Antibody Fv variants against the ADAM2 disintegrin domain

The target is the disintegrin domain of human disintegrin and metalloproteinase domain-containing protein 2 (ADAM2). The site consists mostly of loops, with a short helical stretch at one end.

Target sequence: QAVCGNAKLEAGEECDCGTEQDCALIGETCCDIATCRFKAGSNCAEGPCCENCLFMSKERMCRPSFEECDLPEYCNGSSASCPENHYVQT

Starting antibody Fv: VH: EVQLVQSGAEVKKPGASVKVSCKASGYSFTRLSIHWVRQAPGQGLEWIGYIYPYEDFTTYRRKFQGRVTMTADTSTSTVYMELSSLRSEDTAVYYCARQKQNFSYFDYWGQGTLVTVSS VL: DVQVTQSPSSLSASVGDRVTITCRSSQSLLASNGKNYLSWYLHKPGKAPQLLIYEASNRASGVPDRFSGSGSGTDFTLTISSLQPEDFATYYCQQSFLQPYTFGQGTKVEIK

Structure prediction before any mutation:
Amino acid sequence: QAVCGNAKLEAGEECDCGTEQDCALIGETCCDIATCRFKAGSNCAEGPCCENCLFMSKERMCRPSFEECDLPEYCNGSSASCPENHYVQT
Amino acid sequence: EVQLVQSGAEVKKPGASVKVSCKASGYSFTRLSIHWVRQAPGQGLEWIGYIYPYEDFTTYRRKFQGRVTMTADTSTSTVYMELSSLRSEDTAVYYCARQKQNFSYFDYWGQGTLVTVSS
Amino acid sequence: DVQVTQSPSSLSASVGDRVTITCRSSQSLLASNGKNYLSWYLHKPGKAPQLLIYEASNRASGVPDRFSGSGSGTDFTLTISSLQPEDFATYYCQQSFLQPYTFGQGTKVEIK
Repeated sequence: QAVCGNAKLEAGEECDCGTEQDCALIGETCCDIATCRFKAGSNCAEGPCCENCLFMSKERMCRPSFEECDLPEYCNGSSASCPENHYVQT
Repeated sequence: EVQLVQSGAEVKKPGASVKVSCKASGYSFTRLSIHWVRQAPGQGLEWIGYIYPYEDFTTYRRKFQGRVTMTADTSTSTVYMELSSLRSEDTAVYYCARQKQNFSYFDYWGQGTLVTVSS
Repeated sequence: DVQVTQSPSSLSASVGDRVTITCRSSQSLLASNGKNYLSWYLHKPGKAPQLLIYEASNRASGVPDRFSGSGSGTDFTLTISSLQPEDFATYYCQQSFLQPYTFGQGTKVEIK
């Protein structure tokens, strides 16, 4: 029972920033409020690797290295999540 | 009206920990990242890291790795920054700041929390 | 880390003066999307920082027209066309292209 406009990302929705006022208060411009789908030309609305309604490119770091042998993580150009967090379910 | 309200000033001894809160109101709390920035006396601004509550995603500046932890409580719309193993150079005003959706700049800031570390 | 360096560190000016502050980055802040990840903030003692300019040249909401930003790549400028009494503050540039995000050392604008 997905409900567009309740600020919950539900099955069948690409994005949901809530009511028109809710979306305005966070500055949401990537989501079509009426349909809960991305506006034309957009492929994301939020997340560590989402910027200007598009996936951030591989030039953008989303996680610095934690230790000497740990490598920093970069956005991959195809996901709004930083690769390690999105890939690993805990 | 979007607001970020921080907890009050703290005085700590070296080696202790401090936990500063930042209560957000006036927007859907989990949807935007909260960054922490500090300013030591006579110094400029220093970025510490951020938390994105929706995914419970955190990232910290390397110099703070192992000493800083950021958490979020969605039931109270509050983020916390805990800094452990305090040293005198950690004396600073600590600010929380909201990252504007789809941008990499901070549109709303908390009032600041003075943390003083002294023996 | 990406370093951003401001010039001058301080200046004295009178109301009505044109003020120019520069910010130089140790590497280009121009991303493949054509945007420069450089912002300017105003900071007064006892108050939170206030955003003035984002993406090098865009004025934030509610910021007066006398504030403008310019530049691209590694060299950026904040200009105050006619200084007002409320503009005496410390100004910071900040890069947000690559973590850790870094601020310039600040430029204190003082009344002459």

All structures and binding effects described here are computed, with none measured. Binder residues are labelled heavy or light, and numbering runs sequentially along each chain rather than following an antibody scheme. Each design is made from, and compared with, the best one so far, called the template.

1. Heavy Ser28Leu, in CDR-H1, is predicted to stabilize the complex. The serine only grazes target Ile26, whereas the leucine rests against target Asp22 in the helix. The larger side chain probably covers surface that serine cannot reach. The mutation enters the template.

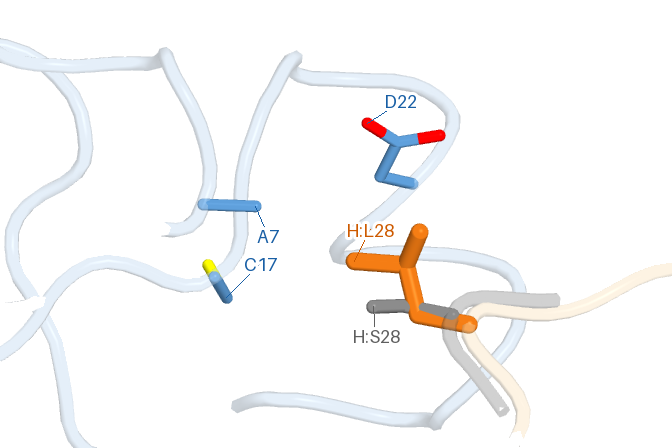
Heavy Ser28Leu near target Ala7, Cys17 and Asp22, with the old side chain in gray, the new one in orange and target residues in blue. The close-ups each come from a single predicted structure, whose polar contacts are dashed; some don't hold up in repeat predictions, and the text doesn't count them.

2. Heavy Phe103Leu, in CDR-H3, leaves predicted affinity about the same. Both side chains make only glancing contact with target Glu51 and Asn52, and neither can hydrogen bond to this polar pair. Elsewhere, hydrogen bonds are both gained and lost. The template stays.

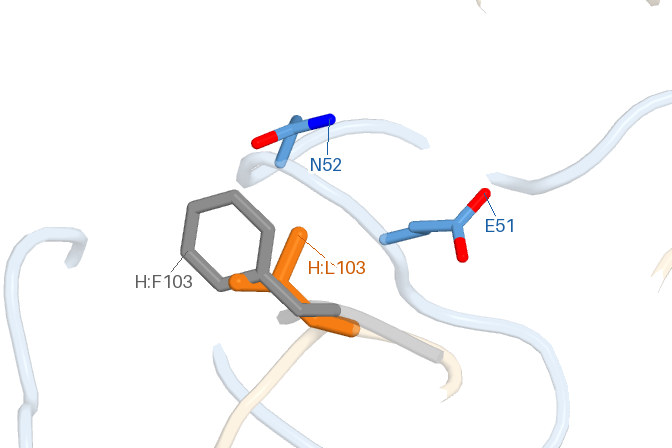
Heavy Phe103Leu beside target Glu51 and Asn52.

3. Heavy Gln101His, in CDR-H3, is computed to be roughly neutral. Like glutamine, histidine hydrogen bonds to target Glu28 and the backbone of Ala45. It also lies against target Gly27 and Glu46, but this added contact brings no clear benefit. The template keeps glutamine.

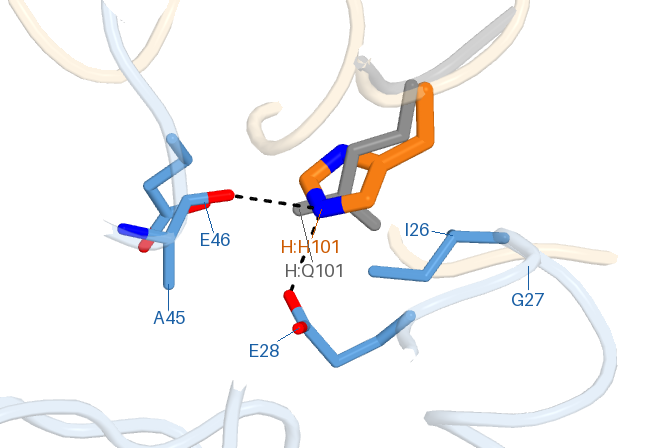
Heavy Gln101His among target Ile26, Gly27, Glu28, Ala45 and Glu46.

4. With light Ala31Lys, in CDR-L1, predicted affinity falls. Alanine scarcely reaches target Glu59, while lysine forms a salt bridge with target Glu51 but also approaches the positive Arg60. Repulsion may outweigh the new pairing, and the loss of backbone hydrogen bonds to target Ala7 and Asn52 may add to the cost. The mutation is dropped.

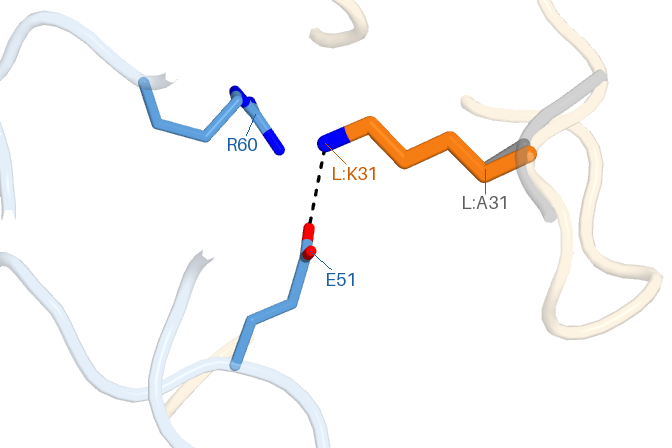
Light Ala31Lys near target Glu51 and Arg60, with the old binder laid onto the new pose.

5. Light Ala31Asn is predicted to bind about as well as the template. A marginal contact with target Glu59 gives way to an equally marginal one with Arg60. Heavy Ser104 gains a hydrogen bond to target Glu51, while light Ser32 loses its bonds to target Glu59. A neutral side chain seems easier to accommodate here than lysine. Alanine stays.

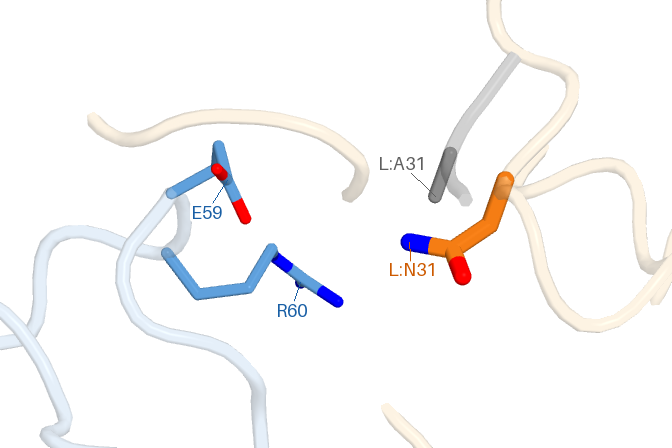
Light Ala31Asn beside target Glu59 and Arg60.

6. Heavy Gln101Arg and light Leu98Asn are made together, and predicted affinity rises sharply. In CDR-H3, where glutamine offers neutral hydrogen bonds, arginine forms salt bridges with target Glu28 and Glu46 and lies along Ile26 and Gly27. In CDR-L3, a loosely engaged leucine becomes an asparagine that hydrogen bonds to the backbone of target Glu59 and Met61. Both changes look well matched to their surroundings, and this design cannot divide the credit. Both enter the template.

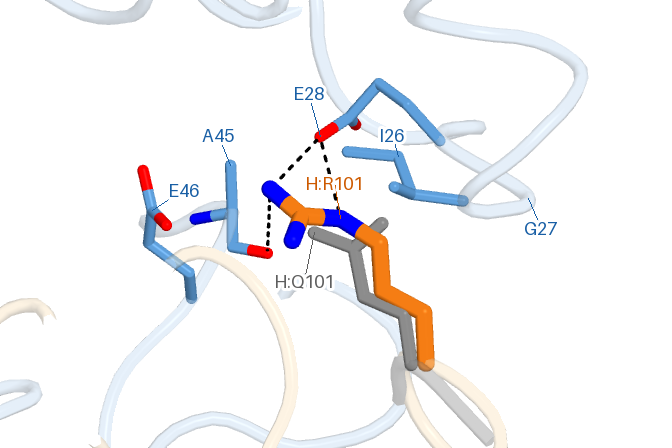
Heavy Gln101Arg among target Ile26, Gly27, Glu28, Ala45 and Glu46.

7. Light Tyr37Leu with light Gln99Leu has little net effect on predicted binding. In CDR-L1, the tyrosine presses against and hydrogen bonds to target Glu51 and Arg60, which leucine hardly reaches. In CDR-L3, the other leucine trades glutamine's hydrogen bond to the target Cys62 backbone for packing against Met61, Cys62 and Pro64. A loss at one position may offset a gain at the other. Neither is kept.

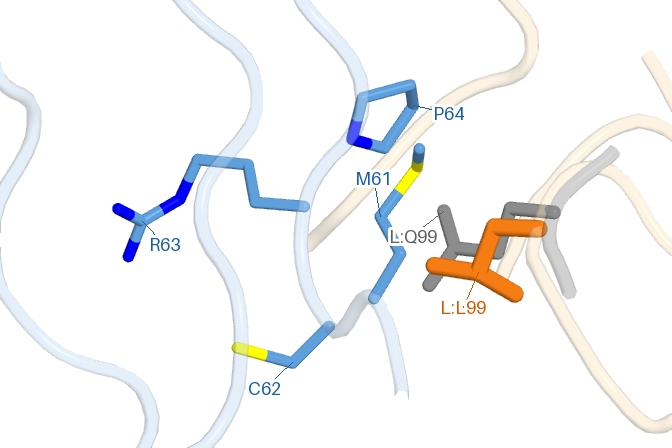
Light Gln99Leu near target Met61, Cys62, Arg63 and Pro64.

8. Light Phe97Arg, in CDR-L3, is computed to make little difference. The ring's packing against target Glu59 and Arg60 is replaced by a salt bridge to Glu59, and the main-chain hydrogen bond to Arg60 persists. Light Tyr37 loses its hold on target Arg60, which may help cancel any gain. The template is unchanged.

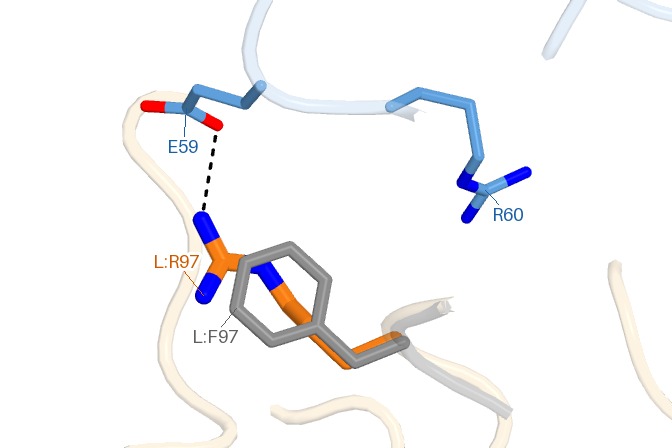
Light Phe97Arg beside target Glu59 and Arg60.

9. Combining light Tyr37Leu and light Phe97Arg is predicted to destabilize the complex greatly. The leucine touches target Glu51 without a hydrogen bond, and the arginine meets target Glu59 without a salt bridge. Neither side chain packs against target Arg60, and heavy Tyr52 and Phe57 lose contact with target Pro48. Each mutation appears in an earlier neutral design, so one aromatic ring may cover for the other, although light Gln99Leu complicates the comparison with design 7. The pair is discarded.

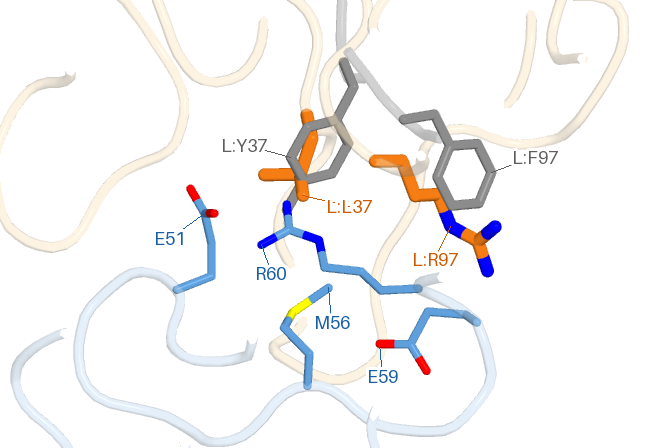
Light Tyr37Leu and Phe97Arg with target Glu51, Met56, Glu59 and Arg60.

10. Predicted affinity holds steady with light Ser32Lys, in CDR-L1. The main-chain hydrogen bond to target Glu59 remains, while the hydroxyl's bond gives way to packing, with no salt bridge. Elsewhere, heavy Arg62 exchanges a hydrogen bond to target Ser65 for a salt bridge with Glu68. The template retains serine.

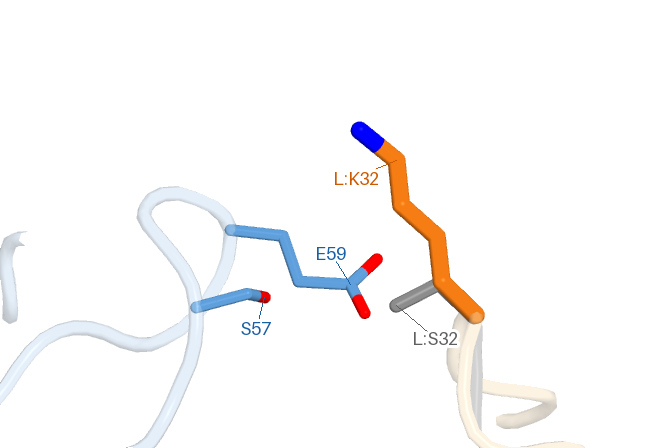
Light Ser32Lys near target Ser57 and Glu59.

11. Heavy Phe103Lys is computed to be slightly favorable. Phenylalanine has no consistent target contact in this template, whereas lysine hydrogen bonds to target Asn52, and light Lys35 regains contact with that residue. Since leucine makes no difference here, the small gain plausibly comes from the flexible chain's charged, hydrogen-bonding tip. The mutation is carried forward.

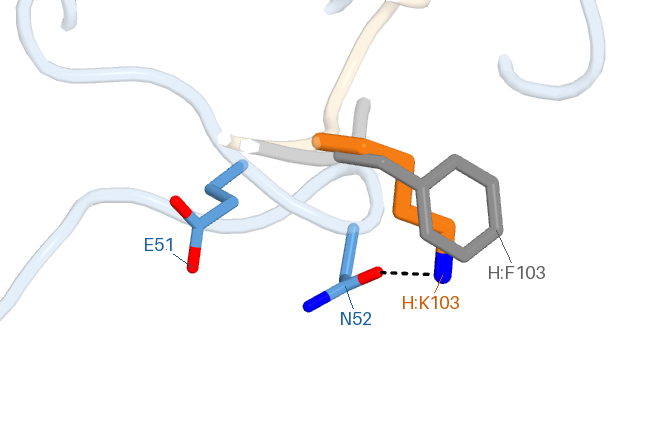
Heavy Phe103Lys beside target Glu51 and Asn52.

12. Heavy Arg101Ile is predicted to bind worse. Isoleucine still lies against target Ile26, Gly27 and Glu28, but gives up the salt bridges to Glu28 and Glu46 and a hydrogen bond to the Ala45 backbone. This suggests that packing alone cannot replace arginine's charged group between the glutamates. Arginine stays.

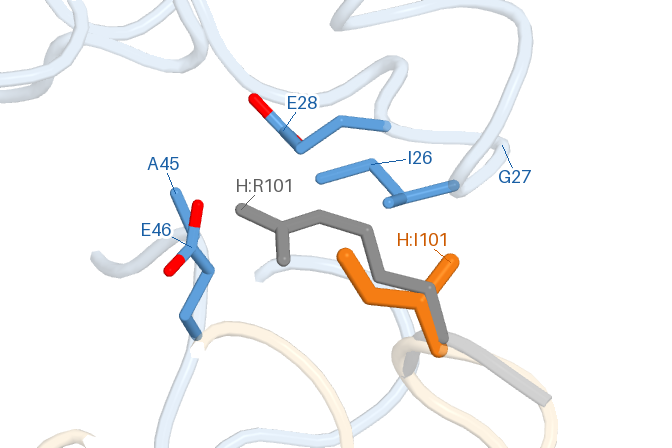
Heavy Arg101Ile among target Ile26, Gly27, Glu28, Ala45 and Glu46.

13. Heavy Asn102Thr, in CDR-H3, leaves the complex's predicted stability much the same. Threonine preserves the hydrogen bonds with the target Asn52 backbone but loses those to Ala45 and Cys53. New packing against target Ala45, along with bonds elsewhere to target Ser81 and Leu25, may compensate. The template keeps asparagine.

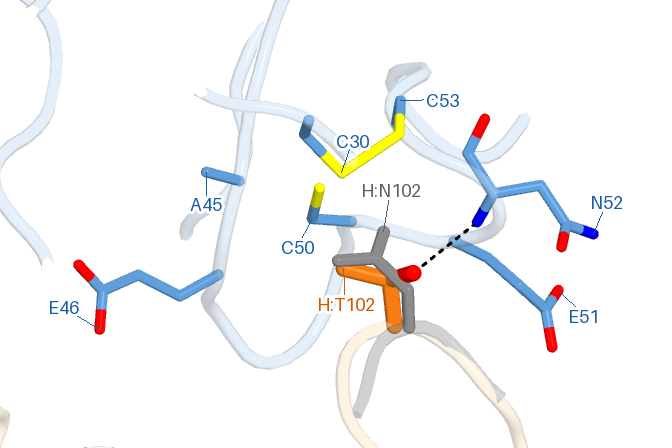
Heavy Asn102Thr with target Ala45, Glu51, Asn52, Cys53 and their neighbors.

14. Heavy Phe57Ile, in CDR-H2, is computed to be about neutral. The ring contacts target Pro48 and Cys82, while isoleucine keeps only Pro48. Heavy Tyr52 also loses packing, but heavy Thr59 gains contact with target Pro64, so a smaller hydrophobic residue seems tolerable amid these shifts. The template stands.

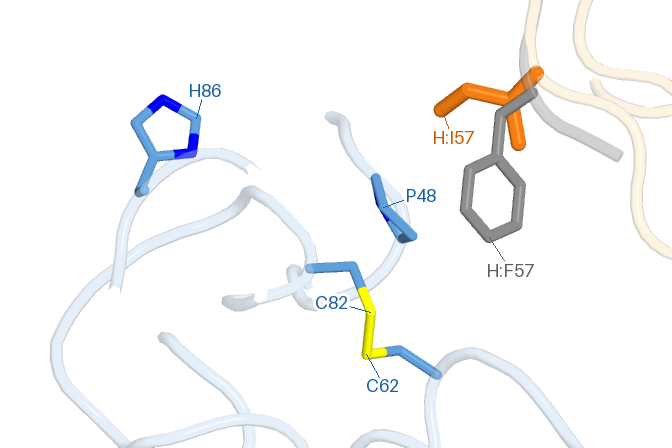
Heavy Phe57Ile near target Pro48, Cys62, Cys82 and His86.

The best overall is design 11, which carries heavy Ser28Leu, Gln101Arg and Phe103Lys together with light Leu98Asn. It is predicted to bind far better than the starting Fv, and its interface is modelled with confidence.

Final sequence: VH: EVQLVQSGAEVKKPGASVKVSCKASGYLFTRLSIHWVRQAPGQGLEWIGYIYPYEDFTTYRRKFQGRVTMTADTSTSTVYMELSSLRSEDTAVYYCARQKRNKSYFDYWGQGTLVTVSS VL: DVQVTQSPSSLSASVGDRVTITCRSSQSLLASNGKNYLSWYLHKPGKAPQLLIYEASNRASGVPDRFSGSGSGTDFTLTISSLQPEDFATYYCQQSFNQPYTFGQGTKVEIK

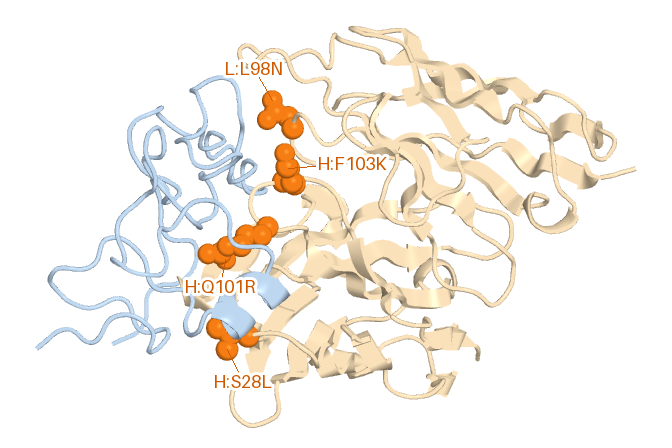
The whole final complex, with the target in pale blue, the binder in pale orange and side chains that differ from the start as orange spheres.

On the heavy chain, the predictions favor a long, positive side chain at 101, where arginine pairs with target Glu28 and Glu46. They also favor leucine at heavy 28 against the target helix and, slightly, lysine at heavy 103 beside target Asn52. A small polar residue, asparagine or threonine, suits heavy 102 along the target backbone, and either phenylalanine or isoleucine suits heavy 57 over target Pro48.

On the light chain, the favored arrangement has aromatic residues at 37 and 97 around target Arg60. Asparagine at light 98 bonds to the nearby target backbone, though its own contribution is not isolated. The predictions argue against replacing both aromatic rings at once, placing lysine at light 31 near target Arg60, or relying on hydrophobic contact alone at heavy 101. Added positive charge appears to help only at particular positions, as it brings no predicted gain at light 32 or 97 despite the nearby target Glu59.